The starting design is a 64-residue minibinder with four strands, modelled against the bacterial protein-export protein SecB.

Target sequence: MTDETSSTDQAAAAATEDTGPKFAVQRIYLKDLSFETPQGVAAFQKQWQPKVSQDLNTKSSKIGEGVYEVALRLTITVTDGEETIYLIEVEQAGLFTIQGIEGQQLTQVINTTCPSMLFPYARETIDSTLTKGSFPPLMIPPINFDGLFASAVQQAEAQAEETTEPTETKSEDTTH

Starting binder: QRSVETTKFRKKGKLYIIITIYYSDDDGDFDFFSGYNYYLRVIAIVVYDDDGDYDVYFYYRFEN

Folding the sequences together gives this model.
């Protein structure tokens, strides 16, 4: 017995696609993984005083109308002084349907919702790869992307309210 | 503890605002790390067009 209510709901959903926002995850995939241990076996043969640096950025590309690729790149470098114990980099991406949203709302979704969904996949890949290299997992804690975005945008809006002013900071004084 | 650095410039008719926010482990009032002690640097590049719309690009760096 087919569910005629479901068929009617699909037709109604199709009719409403022109008017409301839509968000869907089409795919989540690993685009790049690199893992380097430049010390080789020496990494296991001496004591280190390691420092951990974790860099994260997001990148988006419009693939088609209402379809975006959002990539989260997470780079972890573990050093002692000027020596690198290991470097691991993951680019975790997702293909997202984002429709009926533009401007600042689109920027917010791309910089909060999308990376929040990608981060657990990147974290798992980093920890499993480190374990394969005989290093302990990092167990990177969760990141509040919403809070980070709100803070950065709030600061930018405060500065931009003076957009009619000339350049106040010499960021172009670098020469060749 | 929190400090902010900003740089503004125009290039090719767009206004660029580069914001660097430094978060320290001052009791985690933003709770970004679920109670772990981290130093966090956030670099946001906000690019305004003529209509006042903007794009945002982020880098985050965590150290412990």
């Amino acid at each position: 017995m087919t569910d005629e209510t479901s068929s009617t709901d699909q037709a109604a959903a199709a009719a409403t696609e022109d008017t409301g926002p839509k968000f869907a995850v089409q795919r989540i995939y690993l685009k790049d993984l690199s893992f380097e241990t430049p010390q080789g076996v020496a990494a296991f043969q001496k004591q280190w005083q390691p420092k951990v640096s974790q860099d994260l950025n997001t990148k988006s590309s419009k693939i088609g109308e209402g379809v975006y690729e959002v990539a989260l790149r997470l780079t972890i470098t573990v050093t002692d002084g000027e020596e690198t114990i290991y470097l691991i980099e993951v680019e975790q991406a997702g293909l997202f349907t984002i429709q009926g949203i533009e401007g600042q709302q689109l920027t917010q979704v791309i910089n909060t919702t999308c990376p929040s969904m990608l981060f657990p996949y990147a974290r798992e890949t980093i920890d499993s790869t480190l374990t394969k290299g005989s290093f302990p997992p990092l167990m990177i804690p969760p990141i509040n992307f919403d809070g980070l975005f709100a803070s950065a945008v709030q600061q930018a809006e405060a500065q931009a309210e003076e957009t009619t002013e000339p350049t106040e900071t010499k960021s172009e004084d670098t020469t060749h | 503890q929190r400090s902010v650095e900003t740089t503004k410039f125009r290039k090719k008719g767009k206004l660029y605002i580069i914001i660097t926010i430094y978060y320290s482990d001052d009791d985690g009032d933003f709770d970004f790390f679920s109670g772990y002690n981290y130093y966090l640097r956030v670099i946001a590049i906000v690019v305004y067009d003529d209509d006042g719309d903007y794009d945002v690009y982020f880098y985050y760096r965590f150290e412990n």

The binder's fourth strand pairs with a target strand, its Y60 and F62 forming backbone hydrogen bonds with target L56 and Q54. Side chains from all four strands lie against a helical stretch of SecB, from L148 to A160. All structures and binding outcomes here are computed, not measured. Each variant is made from, and compared with, the best design so far, called the template.

Q: Binder N64, at the end of the chain, only grazes target V52. What does N to Q at position 64 do?

A: Predicted binding is about the same, and the template stays. The longer glutamine rests against target V52, while binder Y48 loses contact with target A160, so gain and loss may cancel.

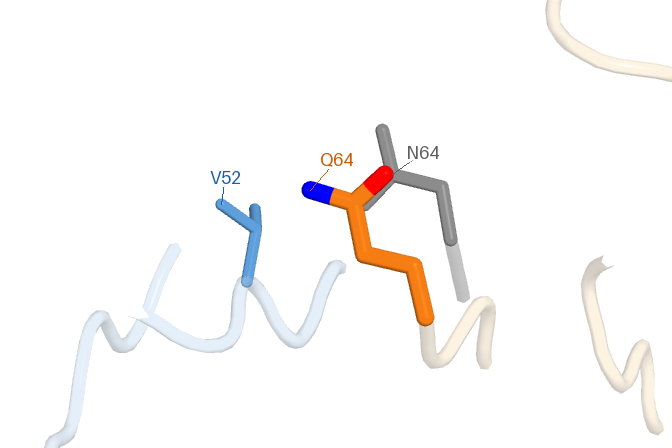
N to Q at position 64 beside target V52, with the old side chain gray, the new one orange and target residues blue. In every panel, a dashed line is a polar contact in that particular model; a bond that most other predictions lack is treated as absent in the text.

Q: Binder F58, on the fourth strand, sits against target N111, F149 and A152. What follows from F to M at position 58?

A: Predicted binding is much stronger, and this variant becomes the template. Methionine keeps those neighbours and adds a backbone hydrogen bond with target T58, while binder N64 gains contact with target K51. A flexible nonpolar chain probably fits here more easily than a rigid ring, letting the strands pair further.

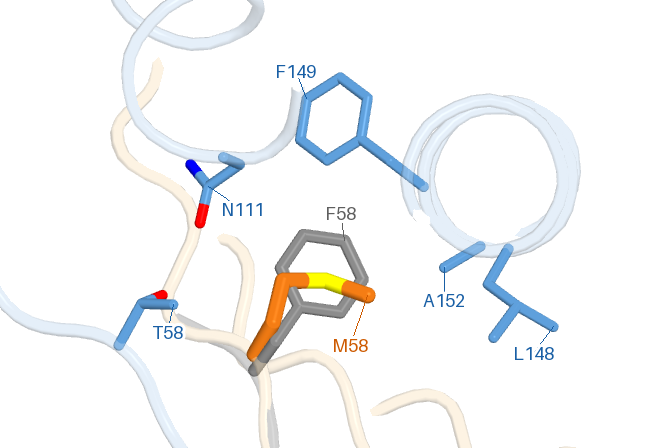
F to M at position 58, with target T58, N111, L148, F149 and A152.

Q: On the same strand, binder V56 touches target T107 and F149, and its backbone hydrogen-bonds to target N111. How does V to A at position 56 fare?

A: There is little change in predicted binding, so valine stays. Alanine keeps the hydrogen bond and the F149 contact but gives up T107. New hydrogen bonds may compensate, from binder Y48 to the backbone of target E157 and from the backbone of binder G52 to target Q104.

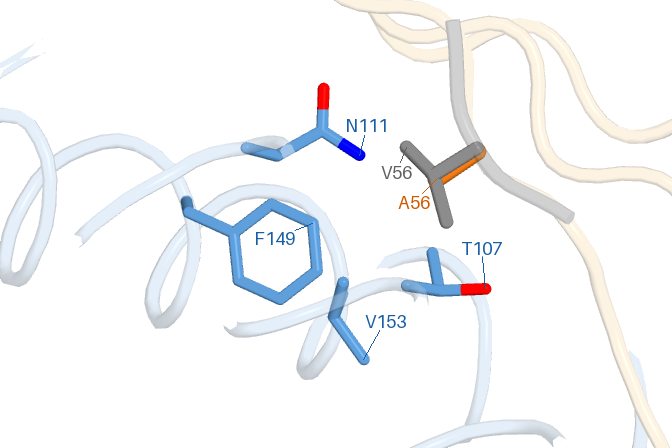
V to A at position 56, with target T107, N111, F149 and V153.

Q: Binder Y60 pairs with the backbone of target L56 and nestles against target L56, F145 and L148. What happens with Y to R at position 60?

A: Predicted binding is far weaker, and the edit is dropped. The variant cannot be placed reliably on SecB, so its contacts are unknown. A charged side chain is probably a poor match for this nonpolar patch.

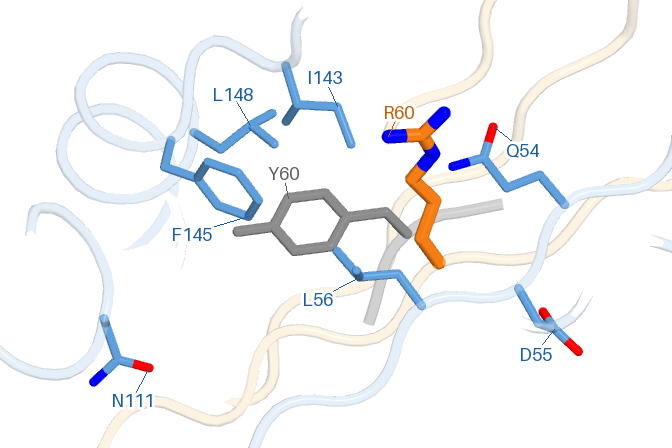
Y to R at position 60, with target residues including L56, F145 and L148.

Q: Binder S34 lies in a loop, just brushing target P141. What comes of S to M at position 34?

A: The edit leaves predicted binding essentially unchanged and is not kept. Methionine makes fuller contact with P141, but an extra loop contact here apparently adds little.

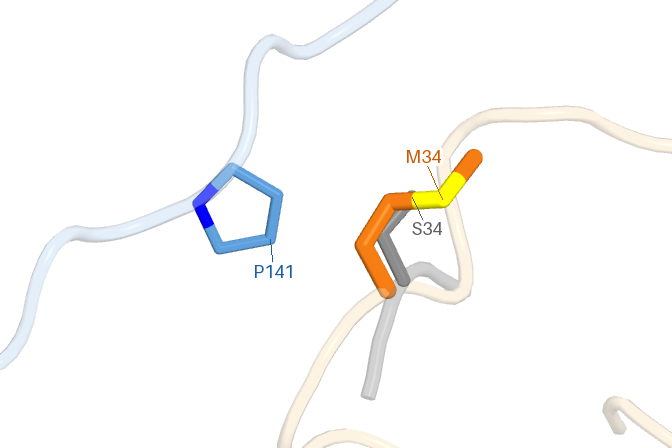
S to M at position 34, with target P141.

Q: Binder I19, on the second strand, leans on the target helix at Q155 and A156. What is the effect of I to H at position 19?

A: The result is much weaker predicted binding, so isoleucine stays. No dependable arrangement of the complex emerges. A flat, polar ring likely covers the small alanine less well than a branched hydrocarbon, and histidine is also less inclined to form a strand.

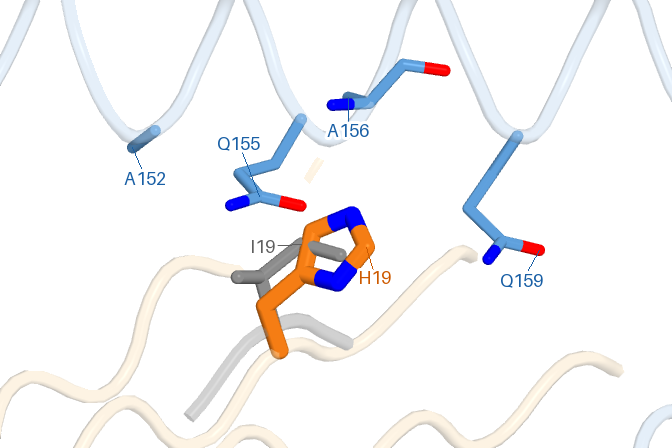
I to H at position 19, with target A152, Q155, A156 and Q159.

Q: Binder F32 is a loop residue with no lasting target contact. What does F to H at position 32 bring?

A: Predicted binding hardly moves, and the template stands. Histidine finds no steady partner either. Binder R61 loses its hydrogen bond to target S53, and binder N64 its contact with target K51, which suggests that neither interaction is essential.

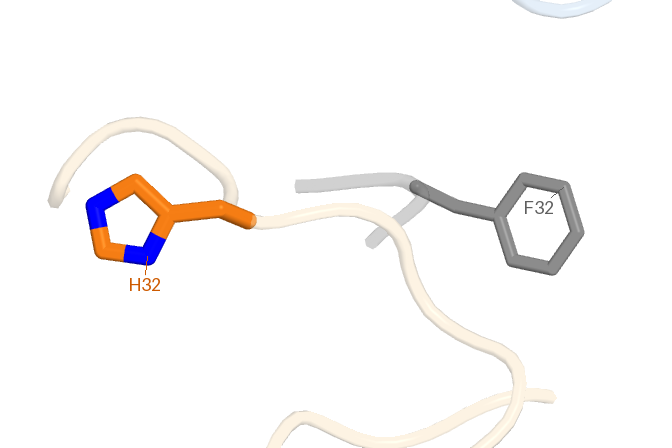
F to H at position 32, with the old binder laid onto the new pose and no target residue near enough to draw.

Q: Binder Y48, on the third strand, touches target A160. How does Y to F at position 48 compare?

A: The two are about level in predicted binding, and tyrosine remains. Phenylalanine touches target A156 and E157 as well as A160. The hydroxyl seems dispensable, and the wider contact brings no clear benefit.

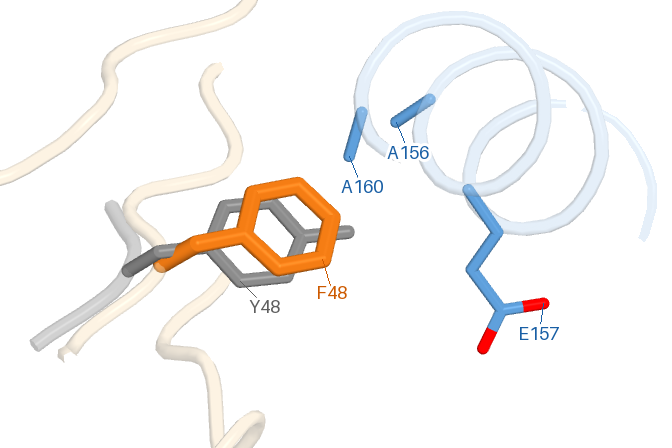
Y to F at position 48, with target A156, E157 and A160.

Q: Binder F62 pairs with the backbone of target Q54 and lies against target Q54 and I143. What about F to Y at position 62?

A: Predicted binding is weaker, so the template is unchanged. Tyrosine makes the same contacts, which therefore do not explain the result. One possibility is that its hydroxyl is partly shielded from water without gaining a partner.

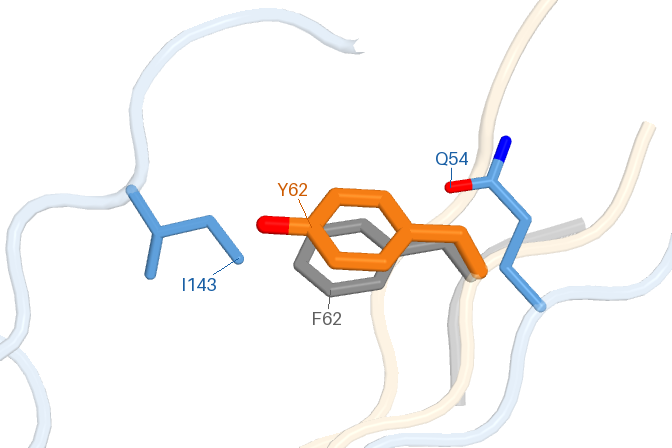
F to Y at position 62, with target Q54 and I143.

Q: Binder L40, on the third strand, rests on target L148. What results from L to F at position 40?

A: This variant has weaker predicted binding and is set aside. Phenylalanine still meets L148, so the contacts offer no clear cause. Its broad ring may fit less comfortably than leucine.

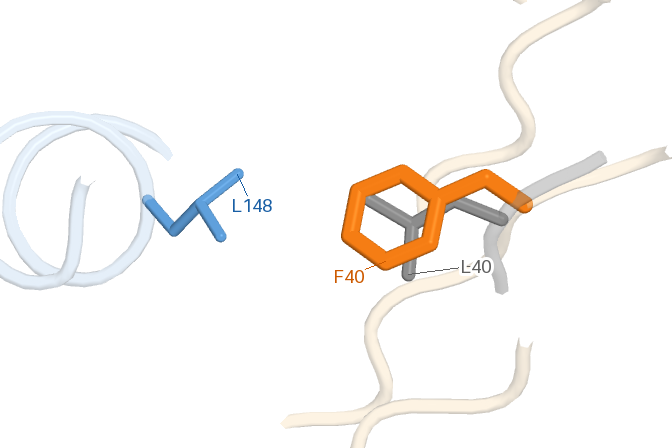
L to F at position 40, with target L148.

Q: Binder F32 has no steady partner on SecB. What does F to I at position 32 do?

A: Predicted binding is similar, and the edit is not carried forward. Isoleucine only skims target P141, probably too lightly to matter, and binder R61 loses its hydrogen bond to target S53.

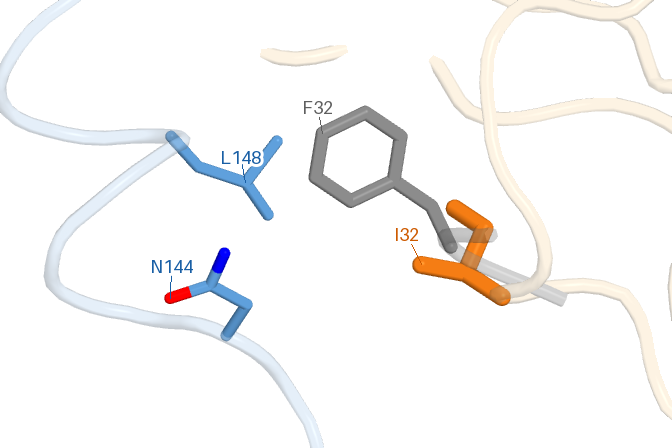
F to I at position 32, with target N144 and L148.

Q: F to S at position 32 replaces that same unengaged binder ring with a small polar group. How does it fare?

A: Again predicted binding holds steady, and phenylalanine stays. Serine makes no lasting target contact. With histidine, isoleucine and serine all tolerated, this position appears to contribute little to the interface.

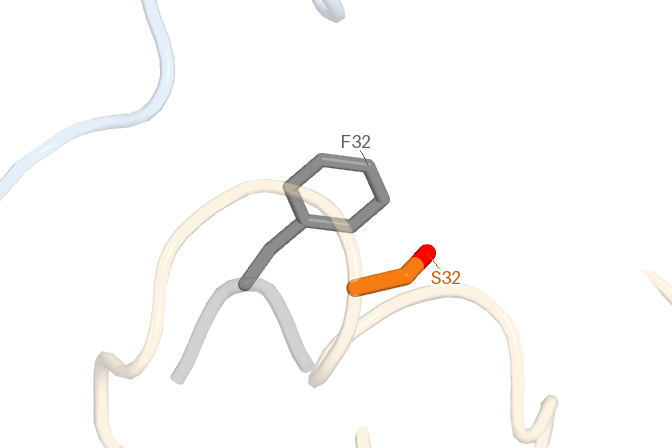
F to S at position 32, with the old binder laid onto the new pose and no target residue near enough to draw.

Q: Binder L40 meets target L148, leucine against leucine. What happens with L to Y at position 40?

A: Far weaker binding is predicted, and leucine is retained. Tyrosine scarcely reaches L148, binder I21 loses contact with target A152, and binder N64 parts from target K51. The bulky ring and its hydroxyl may disturb how the sheet sits on the helix.

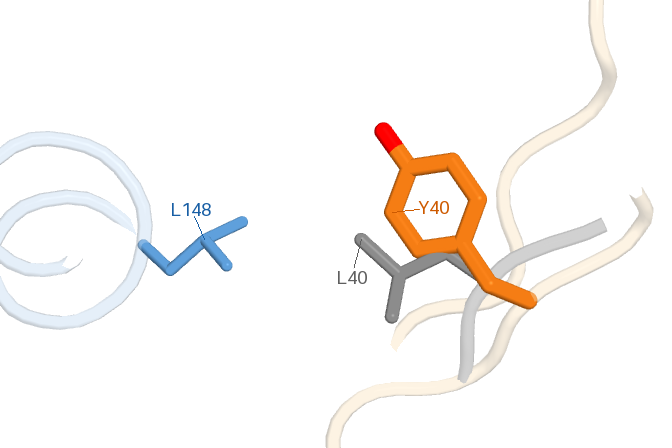
L to Y at position 40, with target L148.

Q: Binder F62 touches target Q54 and I143 while pairing with the Q54 backbone. What follows from F to I at position 62?

A: Predicted binding stays about where it was, as does the template. Isoleucine keeps the pairing and contact with Q54 but loses I143, and the bond from binder R61 to target S53 goes too. Taken with the tyrosine variant, this suggests that nonpolar character matters more here than a ring.

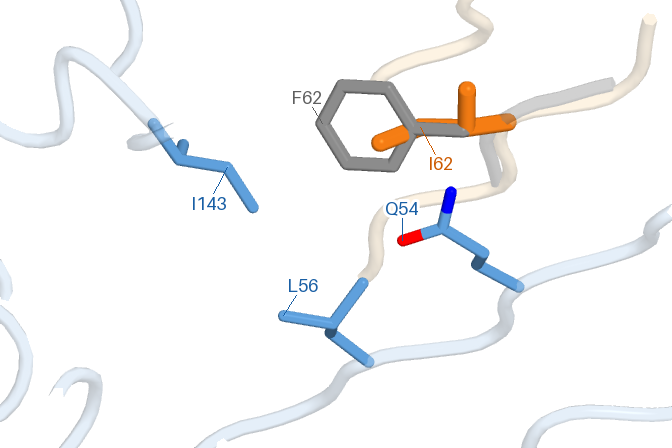
F to I at position 62, with target Q54, L56 and I143.

Q: Binder V46, on the third strand, touches target A156. What is the effect of V to F at position 46?

A: Predicted binding is stronger, making this variant the new template. The ring spreads over target A152, V153 and A156, where the small alanines probably leave room for it. That coverage seems to outweigh the losses: binder Y54 gives up its backbone hydrogen bond to target T107 and its contact with target V153, and binder V56 no longer touches T107.

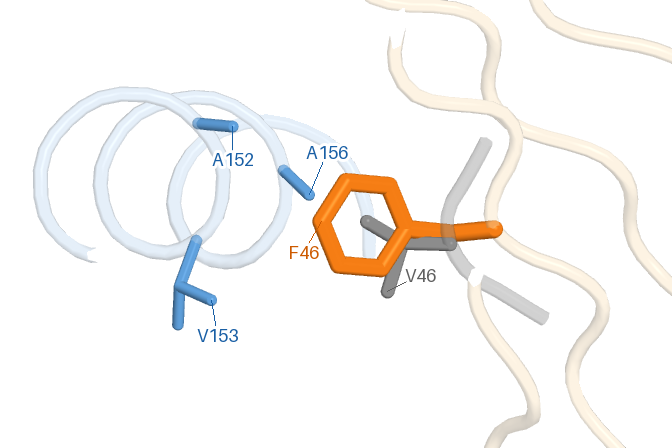
V to F at position 46, with target A152, V153 and A156.

Q: In this template, binder L40 still lies against target L148. What does L to Y at position 40 do alongside binder F46?

A: It gives weaker predicted binding and is not adopted. Tyrosine again makes only glancing contact with L148, suggesting that the poor local fit persists.

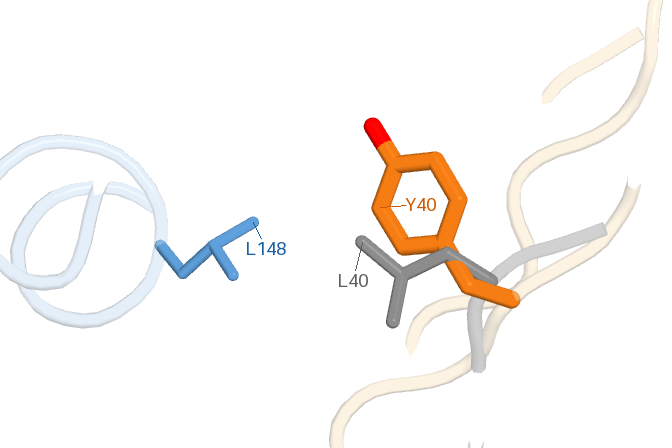
L to Y at position 40 in the template carrying F46, with target L148.

The best design overall carries F to M at position 58 and V to F at position 46. Its predicted binding is much stronger than that of the starting design, and its interface is modelled with confidence.

Final binder: QRSVETTKFRKKGKLYIIITIYYSDDDGDFDFFSGYNYYLRVIAIFVYDDDGDYDVYMYYRFEN

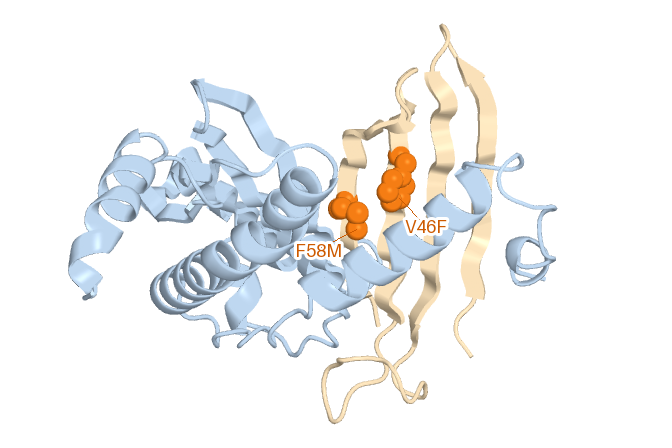
The final complex, with SecB pale blue, the binder pale orange and the edited binder side chains F46 and M58 as orange spheres.

The predictions favor a binder that pairs with SecB's strand at Q54 and L56 and covers the neighbouring helix with largely nonpolar side chains. At binder position 58 they favor flexible methionine against target N111 and F149. Its backbone bond to target T58 is not seen in the final model, so side-chain fit may be the more lasting benefit. At position 46 they favor a large nonpolar ring over target A152, V153 and A156.

They also favor keeping binder Y60 on target L56, F145 and L148, binder I19 on target Q155 and A156, binder L40 on target L148, and phenylalanine or isoleucine at position 62. The edits tried at binder positions 32, 34, 48, 56 and 64 make little difference. What the predictions advise avoiding in the binder is arginine at 60, histidine at 19, tyrosine at 62, and phenylalanine or tyrosine at 40.